Side-chain replacements in an antibody Fv against an RCK N-terminal domain-containing protein

The target is an RCK N-terminal domain-containing protein from Inconstantimicrobium porci, and the sequence used may be just one domain of it. Its site comprises a C-terminal helix and the neighbouring strands and loops. All structures and outcomes are computed, so every change in binding is a prediction rather than a measurement.

Target sequence: MMILRLDKFILHEEAIENNIGRRKMGILIFGCNDAVSEARKNGIQYIELAEPILPQGEDYYSAMLILSDNESENIALCQAAHQYDPDIYIIVKCVNYNMKDVYNELGADRIIMPDESTNMVLAEIWRTLK

Starting Fv: VH: QVQLQESGAEVMKPGASVKISCKATGYSITRGSMEWVKQRPGHGLEWIGEIKPRYGRIYYNEKFKGKATFTADTSSNTAYMQLSSLTSEDSAVYYCARYLFGMAYWGQGTTLTVSS VL: DIELTQSPATLSVTPGDSVSLSCRASQSIEFYLHWYQQKSHESPRLLIKYVSSRASGIPSRFSGSGSGTDFTLSINSVETEDFGMYFCQQEKSQPETFGGGTKLEIK

The predicted pose of the binder on its target:
């Protein structure tokens, strides 16, 4: 029936228009197996980054969790994140507490300090993102 | 600087409907959820529900299903709550609120008075 | 729904006193408990998140403890600006719920 196909087509195009420039593939996670496990447990779609390199392509992610123990890799990935997507949430682990101001200048939305509880911080992140 | 600005106080008759707005500044309402809370004297705080504009997802507290309707306009960065079939039980202060990475932001509150 | 029961309903104290406020959940909420302060004619203000973590800008005289079903907000050496209402909130399950509140008032 033409009406049914038109209704389906309109609903499909509205969904595509709502997502075309902002296709959502969940979150990017770098450097923390516990965060990957918690994302899976909470049904959060994620891509795990094996290396501190932004994924290629046109996919769009809501957040980047930069959680490795390598400060220079965390800084580099944080610095590159807004070139990838100016609206992406940046959550970054601060390995050396003297580097907090650097992450602030790079535009991090959440800087995880070395003395913070992993479970509580992940809960904060999931409450914001889920 | 993140701020939530609600629409002004309303005085309404029983049976009417009202729409309360919550305009966000400082970042996009597509990032996370917007929550709504009711406060009556002597009844404390009641969570009405939340909207996640990014996903078009809404959760209503069962107590408010049929009473409250959430919408959002991402182009104006504004969330809305409509309350229908007003009764005196709906007289309250209504807050929009959002939680962002360990911080909570609340609107200033919208006072609704329903009187005959 | 998870019910939160706060006690006492009212605490009357003198500035400088130390106080504890109780929040009890009807079932385990693990660590998904938050504390809010609300002064007269103001919006709620987050004090403590996830039982024991102070929100940004909250003085160290505020602390939280507990787990599971029993939680405590402690205020060491109450100051005049601390008088008002205190609410606990759980976010373990939807609908999120609040306790009935404890009024902290000057003696």
């Amino acid at each position: 029936m033409m009406i049914l196909r038109l209704d389906k087509f309109i609903l499909h195009e509205e969904a595509i228009e709502n997502n075309i420039g902002r296709r959502k593939m969940g979150i990017l996670i770098f450097g923390c197996n516990d965060a990957v496990s918690e994302a899976r447990k909470n049904g959060i779609q994620y891509i795990e980054l094996a290396e501190p390199i932004l994924p290629q392509g046109e996919d769009y992610y809501s957040a980047m969790l930069i959680l490795s123990d390598n400060e220079s890799e965390n800084i580099a990935l944080c610095q590159a994140a807004h070139q990838y997507d100016p609206d992406i949430y940046i959550i970054v682990k601060c390995v050396n507490y003297n580097m907090k101001d650097v992450y602030n200048e790079l535009g991090a939305d959440r800087i995880i300090m070395p003395d913070e509880s992993t479970n509580m911080v992940l809960a904060e992140i999931w409450r914001t993102l889920k | 600087q993140v701020q939530l600005q609600e629409s002004g106080a309303e005085v309404m008759k029983p049976g009417a409907s009202v729409k309360i707005s919550c305009k966000a500044t400082g970042y996009s309402i597509t990032r996370g959820s917007m929550e709504w809370v009711k406060q009556r004297p002597g009844h404390g705080l009641e969570w009405i529900g939340e909207i996640k504009p990014r996903y078009g997802r809404i959760y209503y507290n069962e107590k408010f299903k049929g009473k409250a309707t959430f919408t959002a306009d991402t182009s104006s960065n504004t969330a809305y709550m409509q309350l229908s079939s007003l009764t005196s039980e709906d007289s309250a202060v209504y807050y929009c609120a959002r939680y962002l990475f360990g911080m909570a932001y609340w609107g200033q509150g919208t006072t609704l008075t329903v009187s005959s | 729904d998870i019910e939160l029961t706060q006690s006492p309903a009212t605490l009357s104290v003198t500035p400088g006193d130390s106080v504890s406020l109780s929040c009890r959940a009807s079932q385990s909420i693990e660590f998904y408990l938050h504390w809010y302060q609300q002064k007269s004619h103001e919006s709620p203000r987050l004090l403590i998140k996830y039982v024991s973590s102070r929100a940004s800008g909250i003085p160290s005289r505020f602390s939280g403890s507990g787990s599971g079903t029993d939680f405590t907000l402690s205020i060491n050496s109450v100051e005049t600006e601390d008088f008002g209402m205190y609410f606990c909130q759980q976010e373990k399950s939807q609908p999120e719920t609040f306790g009935g509140g404890t009024k902290l008032e000057i003696k």

Binder residues carry the prefix H: or L: for the heavy or light chain, and target residues carry none. Numbering is sequential along each chain. Initially, the heavy-chain loops meet the strand residues Y89, I91 and R110 and the target's C-terminus, while the light chain lies along the helix from M120 to R127. Each mutant is compared with the parent sequence, the best design up to that point.

With H:K52->N in CDR-H2, the target is predicted to be engaged far worse than by the parent sequence. The lysine lies against K130 and hydrogen-bonds to its backbone, whereas the mutant cannot be placed reliably. Asparagine is probably too short, and lacks the charge, to serve the same role.

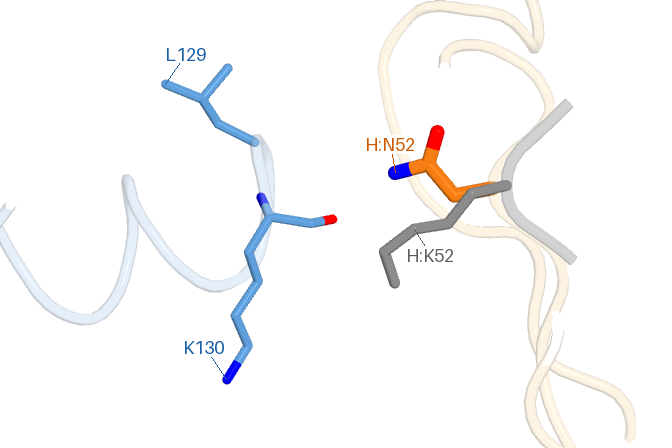
H:K52->N near L129 and K130, overlaid on the parent pose, with the old side chain gray, the new one orange and target residues blue. In every panel, a dashed line is a polar contact in that particular model; the discussion ignores those that don't recur across predictions.

Once H:S28->T, H:Y55->F and L:Y32->R are introduced, the modelled interaction weakens sharply. In the parent, H:S28 has no lasting contact, H:Y55 rests against K24, and L:Y32 grazes A123. No dependable binding mode emerges, and the loss cannot be assigned to one replacement.

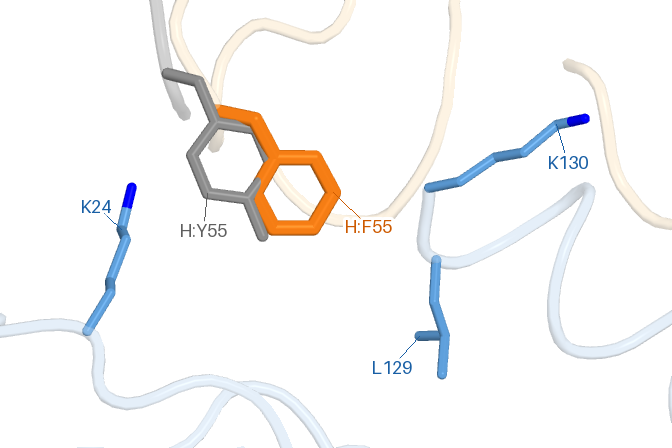
H:Y55->F near K24, L129 and K130, overlaid on the parent pose.

The combination of H:Y55->F, L:A55->L and L:S93->E is predicted to enhance affinity. Without its hydroxyl, the CDR-H2 ring leaves K24 for S62, Y89 and L129, a largely nonpolar setting that plausibly suits phenylalanine. Neither light-chain position has steady contact before or after. H:E35 gains a salt bridge to R127, H:K52 bonds to that residue's backbone, and the H:G32 backbone replaces that of H:R31 in bonding to Y89. L:Y50 loses its bond to A123. Although no replacement is isolated, H:F55 is evidently tolerable in this company. All three are carried forward.

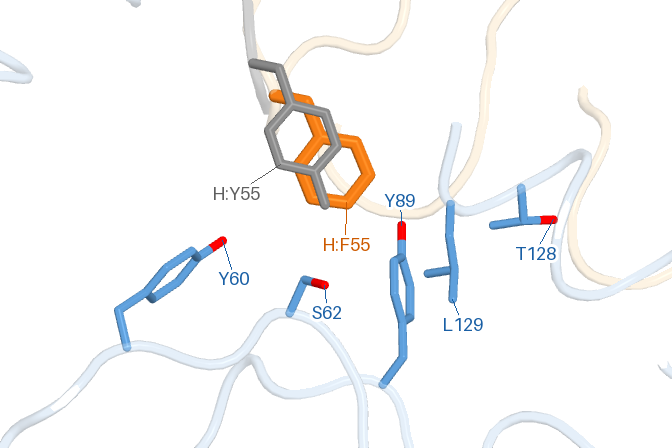
H:Y55->F near S62, Y89 and L129, with the old binder overlaid on the new pose.

With H:R31->H, H:F55->L and L:Y50->N in place, predicted engagement is far poorer and the Fv adopts a different pose. H:R31 bonds to the D87 backbone, lies against Y89 and pairs with D109, but the histidine ends up at E13. Leucine only brushes G43, and asparagine retains a trace of the tyrosine's contact with M120 and A123, without E124. A charge and two broad aromatic surfaces go together, so their shares of the loss are unknown.

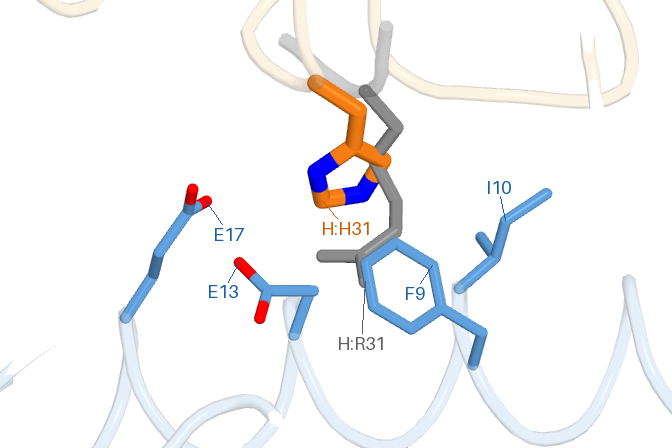
H:R31->H near F9, I10, E13 and E17, with the old binder overlaid on the new pose.

Once L:Y32->R is introduced alone in CDR-L1, the predicted interaction stays about the same. Both side chains merely graze A123. Elsewhere, H:R31 and H:R54 gain salt bridges to D87, though H:R54 also nears the like-charged K24. H:E35 and L:E91 lose their bridges to R127, and H:F55 loses Y89. These changes may offset one another, and the parent is retained.

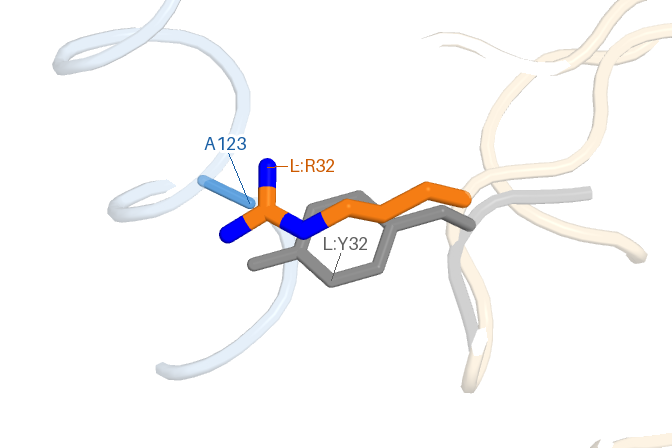
L:Y32->R beside A123.

Together, H:L100->N, H:G102->K and L:E91->Y are strongly affinity-reducing in the prediction, leaving no credible pose. In the parent, H:L100 contacts Y89, H:G102 skims E124, and L:E91 forms a salt bridge with R127. Lost nonpolar contact, added bulk in CDR-H3 and removal of an acidic partner could each contribute.

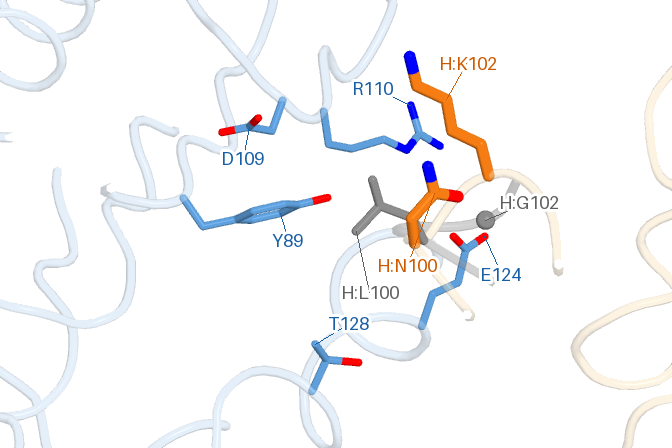
H:G102->K and H:L100->N near Y89, D109, R110, E124 and T128.

With H:R31->K alone in CDR-H1, the target is predicted to be held far less well. Lysine keeps the Y89 contact and the D109 salt bridge but not the hydrogen bond to the D87 backbone. The pose shifts, separating H:R54 from S62, H:L100 from Y89 and H:F101 from D109. Positive charge thus appears insufficient: arginine's guanidinium group can probably reach an acid and a backbone carbonyl at once, as neither lysine nor histidine does here.

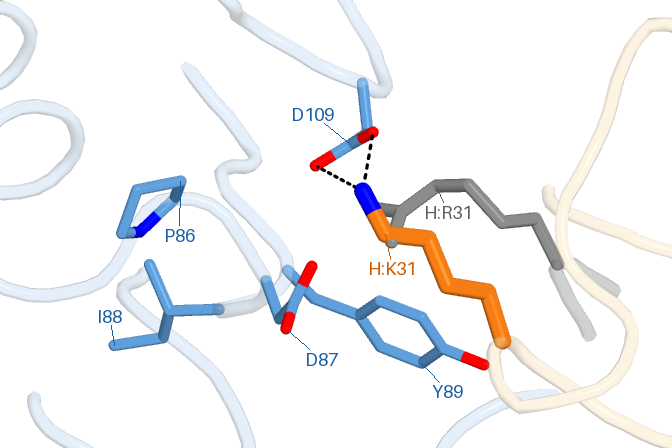
H:R31->K near D87, I88, Y89 and D109.

Once L:Y32->W is introduced, the computed interaction weakens greatly and the Fv has no well-defined position. The tyrosine's marginal contact with A123 does not explain this. The rigid indole may fit poorly where the flexible arginine is accommodated in the same parent.

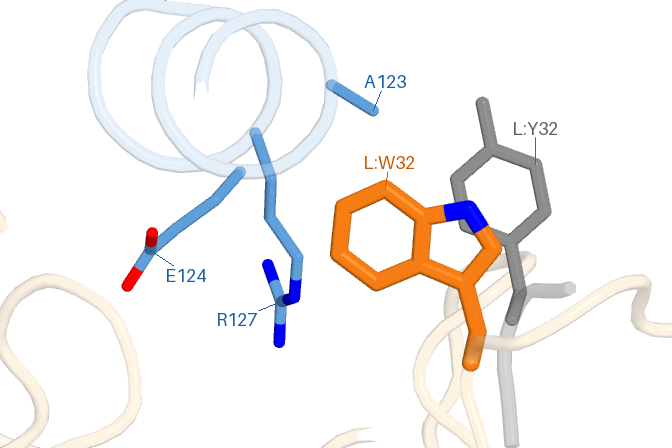
L:Y32->W near A123, E124 and R127.

The prediction for L:F31->T in CDR-L1 is enhanced affinity. Phenylalanine lies against N119, M120 and A123, whereas threonine makes no sustained contact, and L:Y50 also lets go of M120. In exchange, H:K52 meets T128, H:R54 hydrogen-bonds to the Y61 backbone, and H:Y99 to the E124 backbone. Removing a bulky ring at the edge may let the heavy chain seat more closely. This mutant becomes the parent sequence.

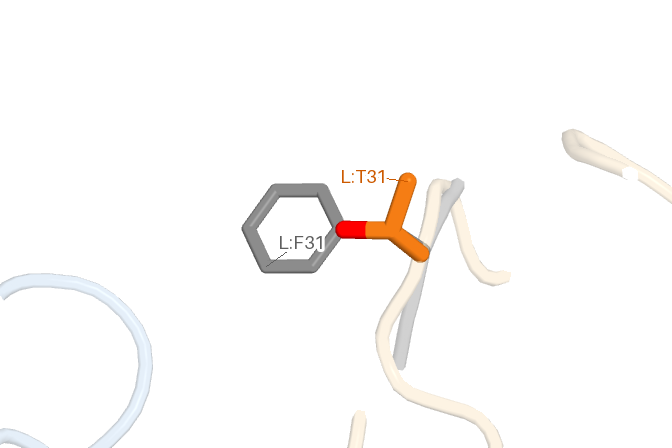
L:F31->T, with the old binder overlaid on the new pose and no target residue close enough to draw.

With H:E35->T, H:Y99->W and L:Q89->Y in place, modelled engagement is far worse, and no trustworthy pose results. The parent's H:E35 pairs with R127, while H:Y99 lies against that arginine and bonds to the E124 backbone. L:Q89 has no steady contact. Losing both the acid and the hydroxyl may dismantle the setting for R127, though these effects are not separated.

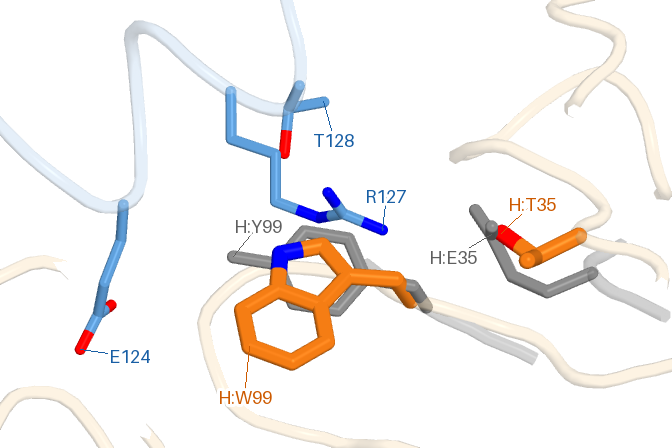
H:Y99->W and H:E35->T near E124, R127 and T128.

Once H:G32->A is introduced in CDR-H1, the predicted interaction weakens drastically and the placement becomes uncertain. Glycine hydrogen-bonds to Y89 through its backbone. Alanine has the same backbone groups, so its methyl presumably obstructs the approach or disfavors the required loop conformation.

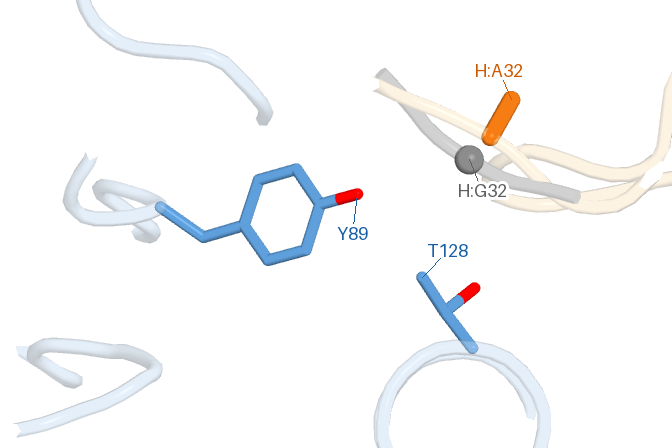
H:G32->A near Y89 and T128.

In CDR-H3, H:Y99->R is predicted to reduce affinity severely, with no settled pose. Tyrosine offers a hydrogen bond to the E124 backbone and an aromatic face to R127. Arginine might seem to complement E124, but it would also put a positive charge beside R127, a likely source of repulsion.

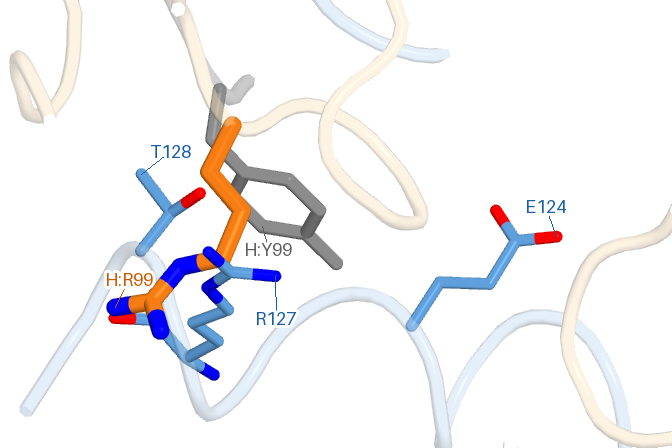
H:Y99->R near E124, R127 and T128, overlaid on the parent pose.

With H:K52->T, H:F55->H and H:Y99->R in place, the target is predicted to be engaged far worse, and the complex is poorly defined. The parent's H:K52 bonds to the R127 and K130 backbones and touches T128, H:F55 covers S62 and Y89, and H:Y99 meets E124 and R127. Since H:Y99->R alone causes a large loss, little can be learned about its companions.

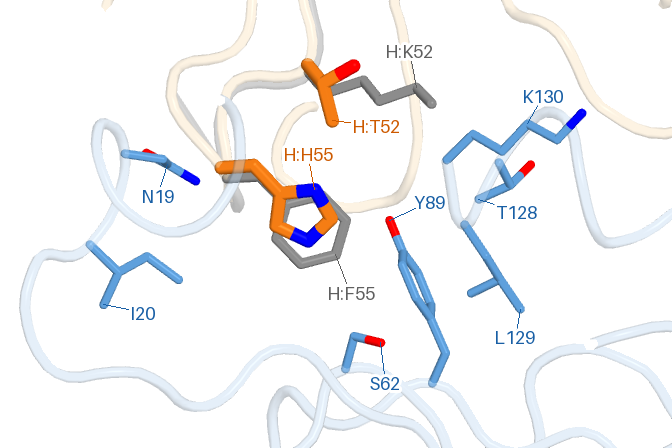
H:F55->H and H:K52->T near S62, Y89, T128 and K130, overlaid on the parent pose.

Once L:Y32->R is introduced into the parent that now carries L:T31, the predicted interaction weakens greatly. Arginine brushes N42 as well as A123, and the pose shifts, costing the H:E35 bridge to R127, the H:K52 contact with T128 and the H:R54 bond to Y61. The same replacement is roughly neutral beside L:F31, so its effect seems to depend on that neighbour and the seating it produces.

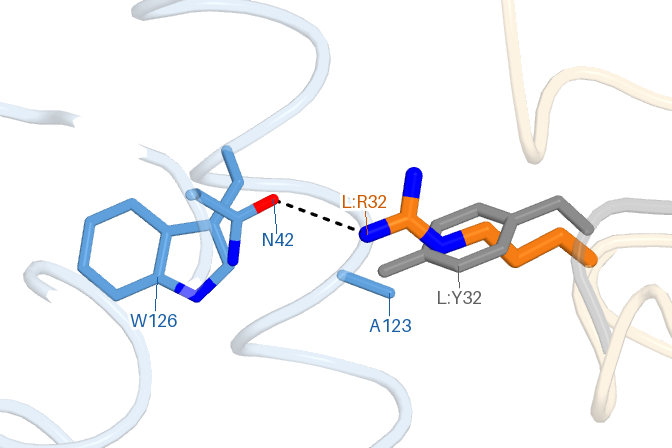
L:Y32->R near N42, A123 and W126.

The set H:R57->S, H:L100->Y and L:S53->Y lowers predicted affinity steeply and yields no reliable pose. H:R57 lies along K130 and bonds to its backbone, which serine is unlikely to reach. H:L100 only skims Y89 and T128, and L:S53 skims M120, so tyrosines there might crowd the interface. The individual effects remain unresolved.

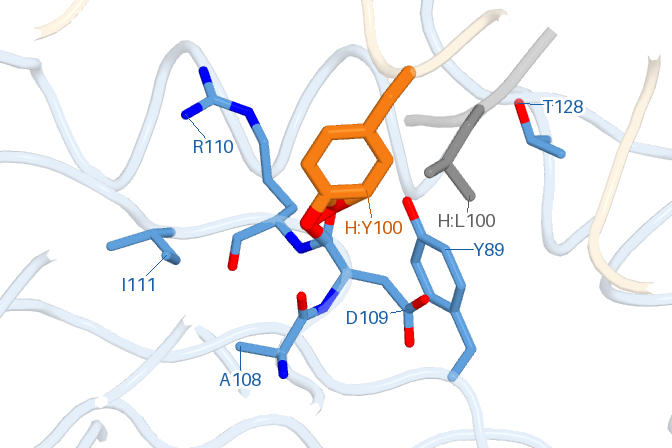
H:L100->Y near Y89, D109, R110 and T128.

With H:R54->V, H:F55->H and L:E91->W in place, computed engagement is far poorer and no convincing arrangement is found. Despite the nearby positive R23, H:R54 bonds to the backbones of Y61, S62 and D87 and joins H:F55 against S62 and Y89. Valine cannot supply those bonds, histidine is more polar than phenylalanine, and tryptophan cannot replace the L:E91 salt bridge to R127. Any of these could matter.

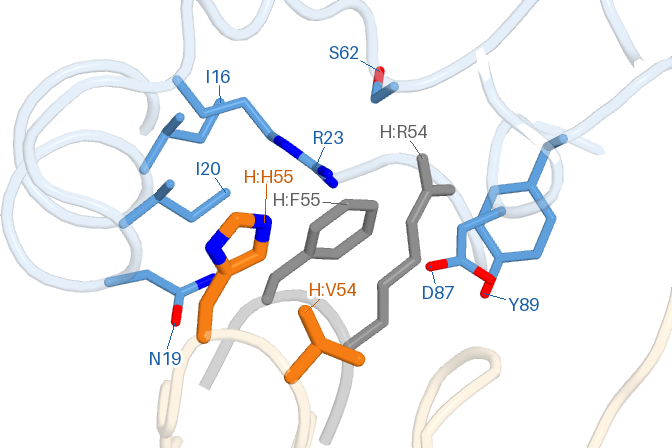
H:R54->V and H:F55->H near R23, S62, D87 and Y89, overlaid on the parent pose.

Once H:F101->L is introduced in CDR-H3, the modelled interaction weakens profoundly and the pose is unresolved. The phenylalanine nestles among Y89, I91, D109, R110, I125, T128 and L129, with its backbone hydrogen-bonded to T128. Leucine is also hydrophobic, which suggests that this pocket needs the size and flatness of the ring.

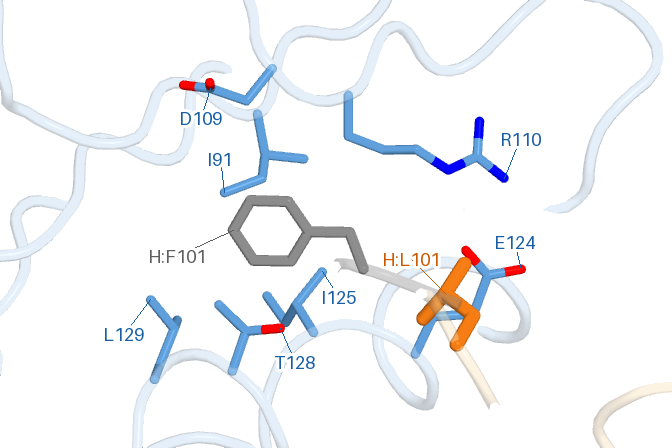
H:F101->L near I91, R110, I125, T128 and L129, overlaid on the parent pose.

The best design overall carries H:Y55->F, L:F31->T, L:A55->L and L:S93->E. It is predicted to bind far better than the starting Fv, with moderate confidence in the modelled interface.

Final Fv: VH: QVQLQESGAEVMKPGASVKISCKATGYSITRGSMEWVKQRPGHGLEWIGEIKPRFGRIYYNEKFKGKATFTADTSSNTAYMQLSSLTSEDSAVYYCARYLFGMAYWGQGTTLTVSS VL: DIELTQSPATLSVTPGDSVSLSCRASQSIETYLHWYQQKSHESPRLLIKYVSSRLSGIPSRFSGSGSGTDFTLSINSVETEDFGMYFCQQEKEQPETFGGGTKLEIK

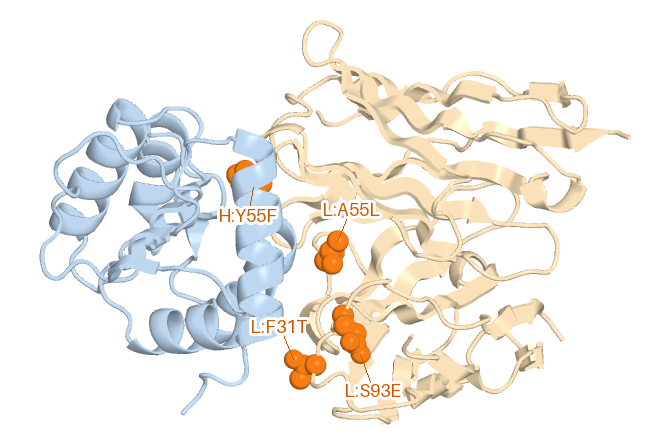
The final complex, with the target pale blue, the binder pale orange and the side chains that differ from the start as orange spheres.

The predictions favor a binder that fills the pocket between the strands and helix with an aromatic ring at H:101, and flanks R127 with tyrosine at H:99 and acids at H:35, L:91 and L:96. They favor arginine at H:31 for D109 and the D87–I88 backbone, glycine at H:32 beside Y89, and lysine at H:52 for the C-terminal backbone. Single replacements support H:31, H:32, H:52, H:99 and H:101, while the acids rest on contacts and combined replacements. Similarly indirect evidence supports arginines at H:54 and H:57 as backbone hydrogen-bond donors, phenylalanine at H:55 against S62 and Y89, and L:K49 and L:Y50 at E124. At the edge, threonine is preferred to phenylalanine at L:31, and tyrosine is the safest choice at L:32. The changes to avoid are positive charge in place of the ring beside R127, shorter side chains where long basic ones reach the target's backbone, and added bulk at H:32. Even conservative substitutions at the central positions carry a large predicted cost.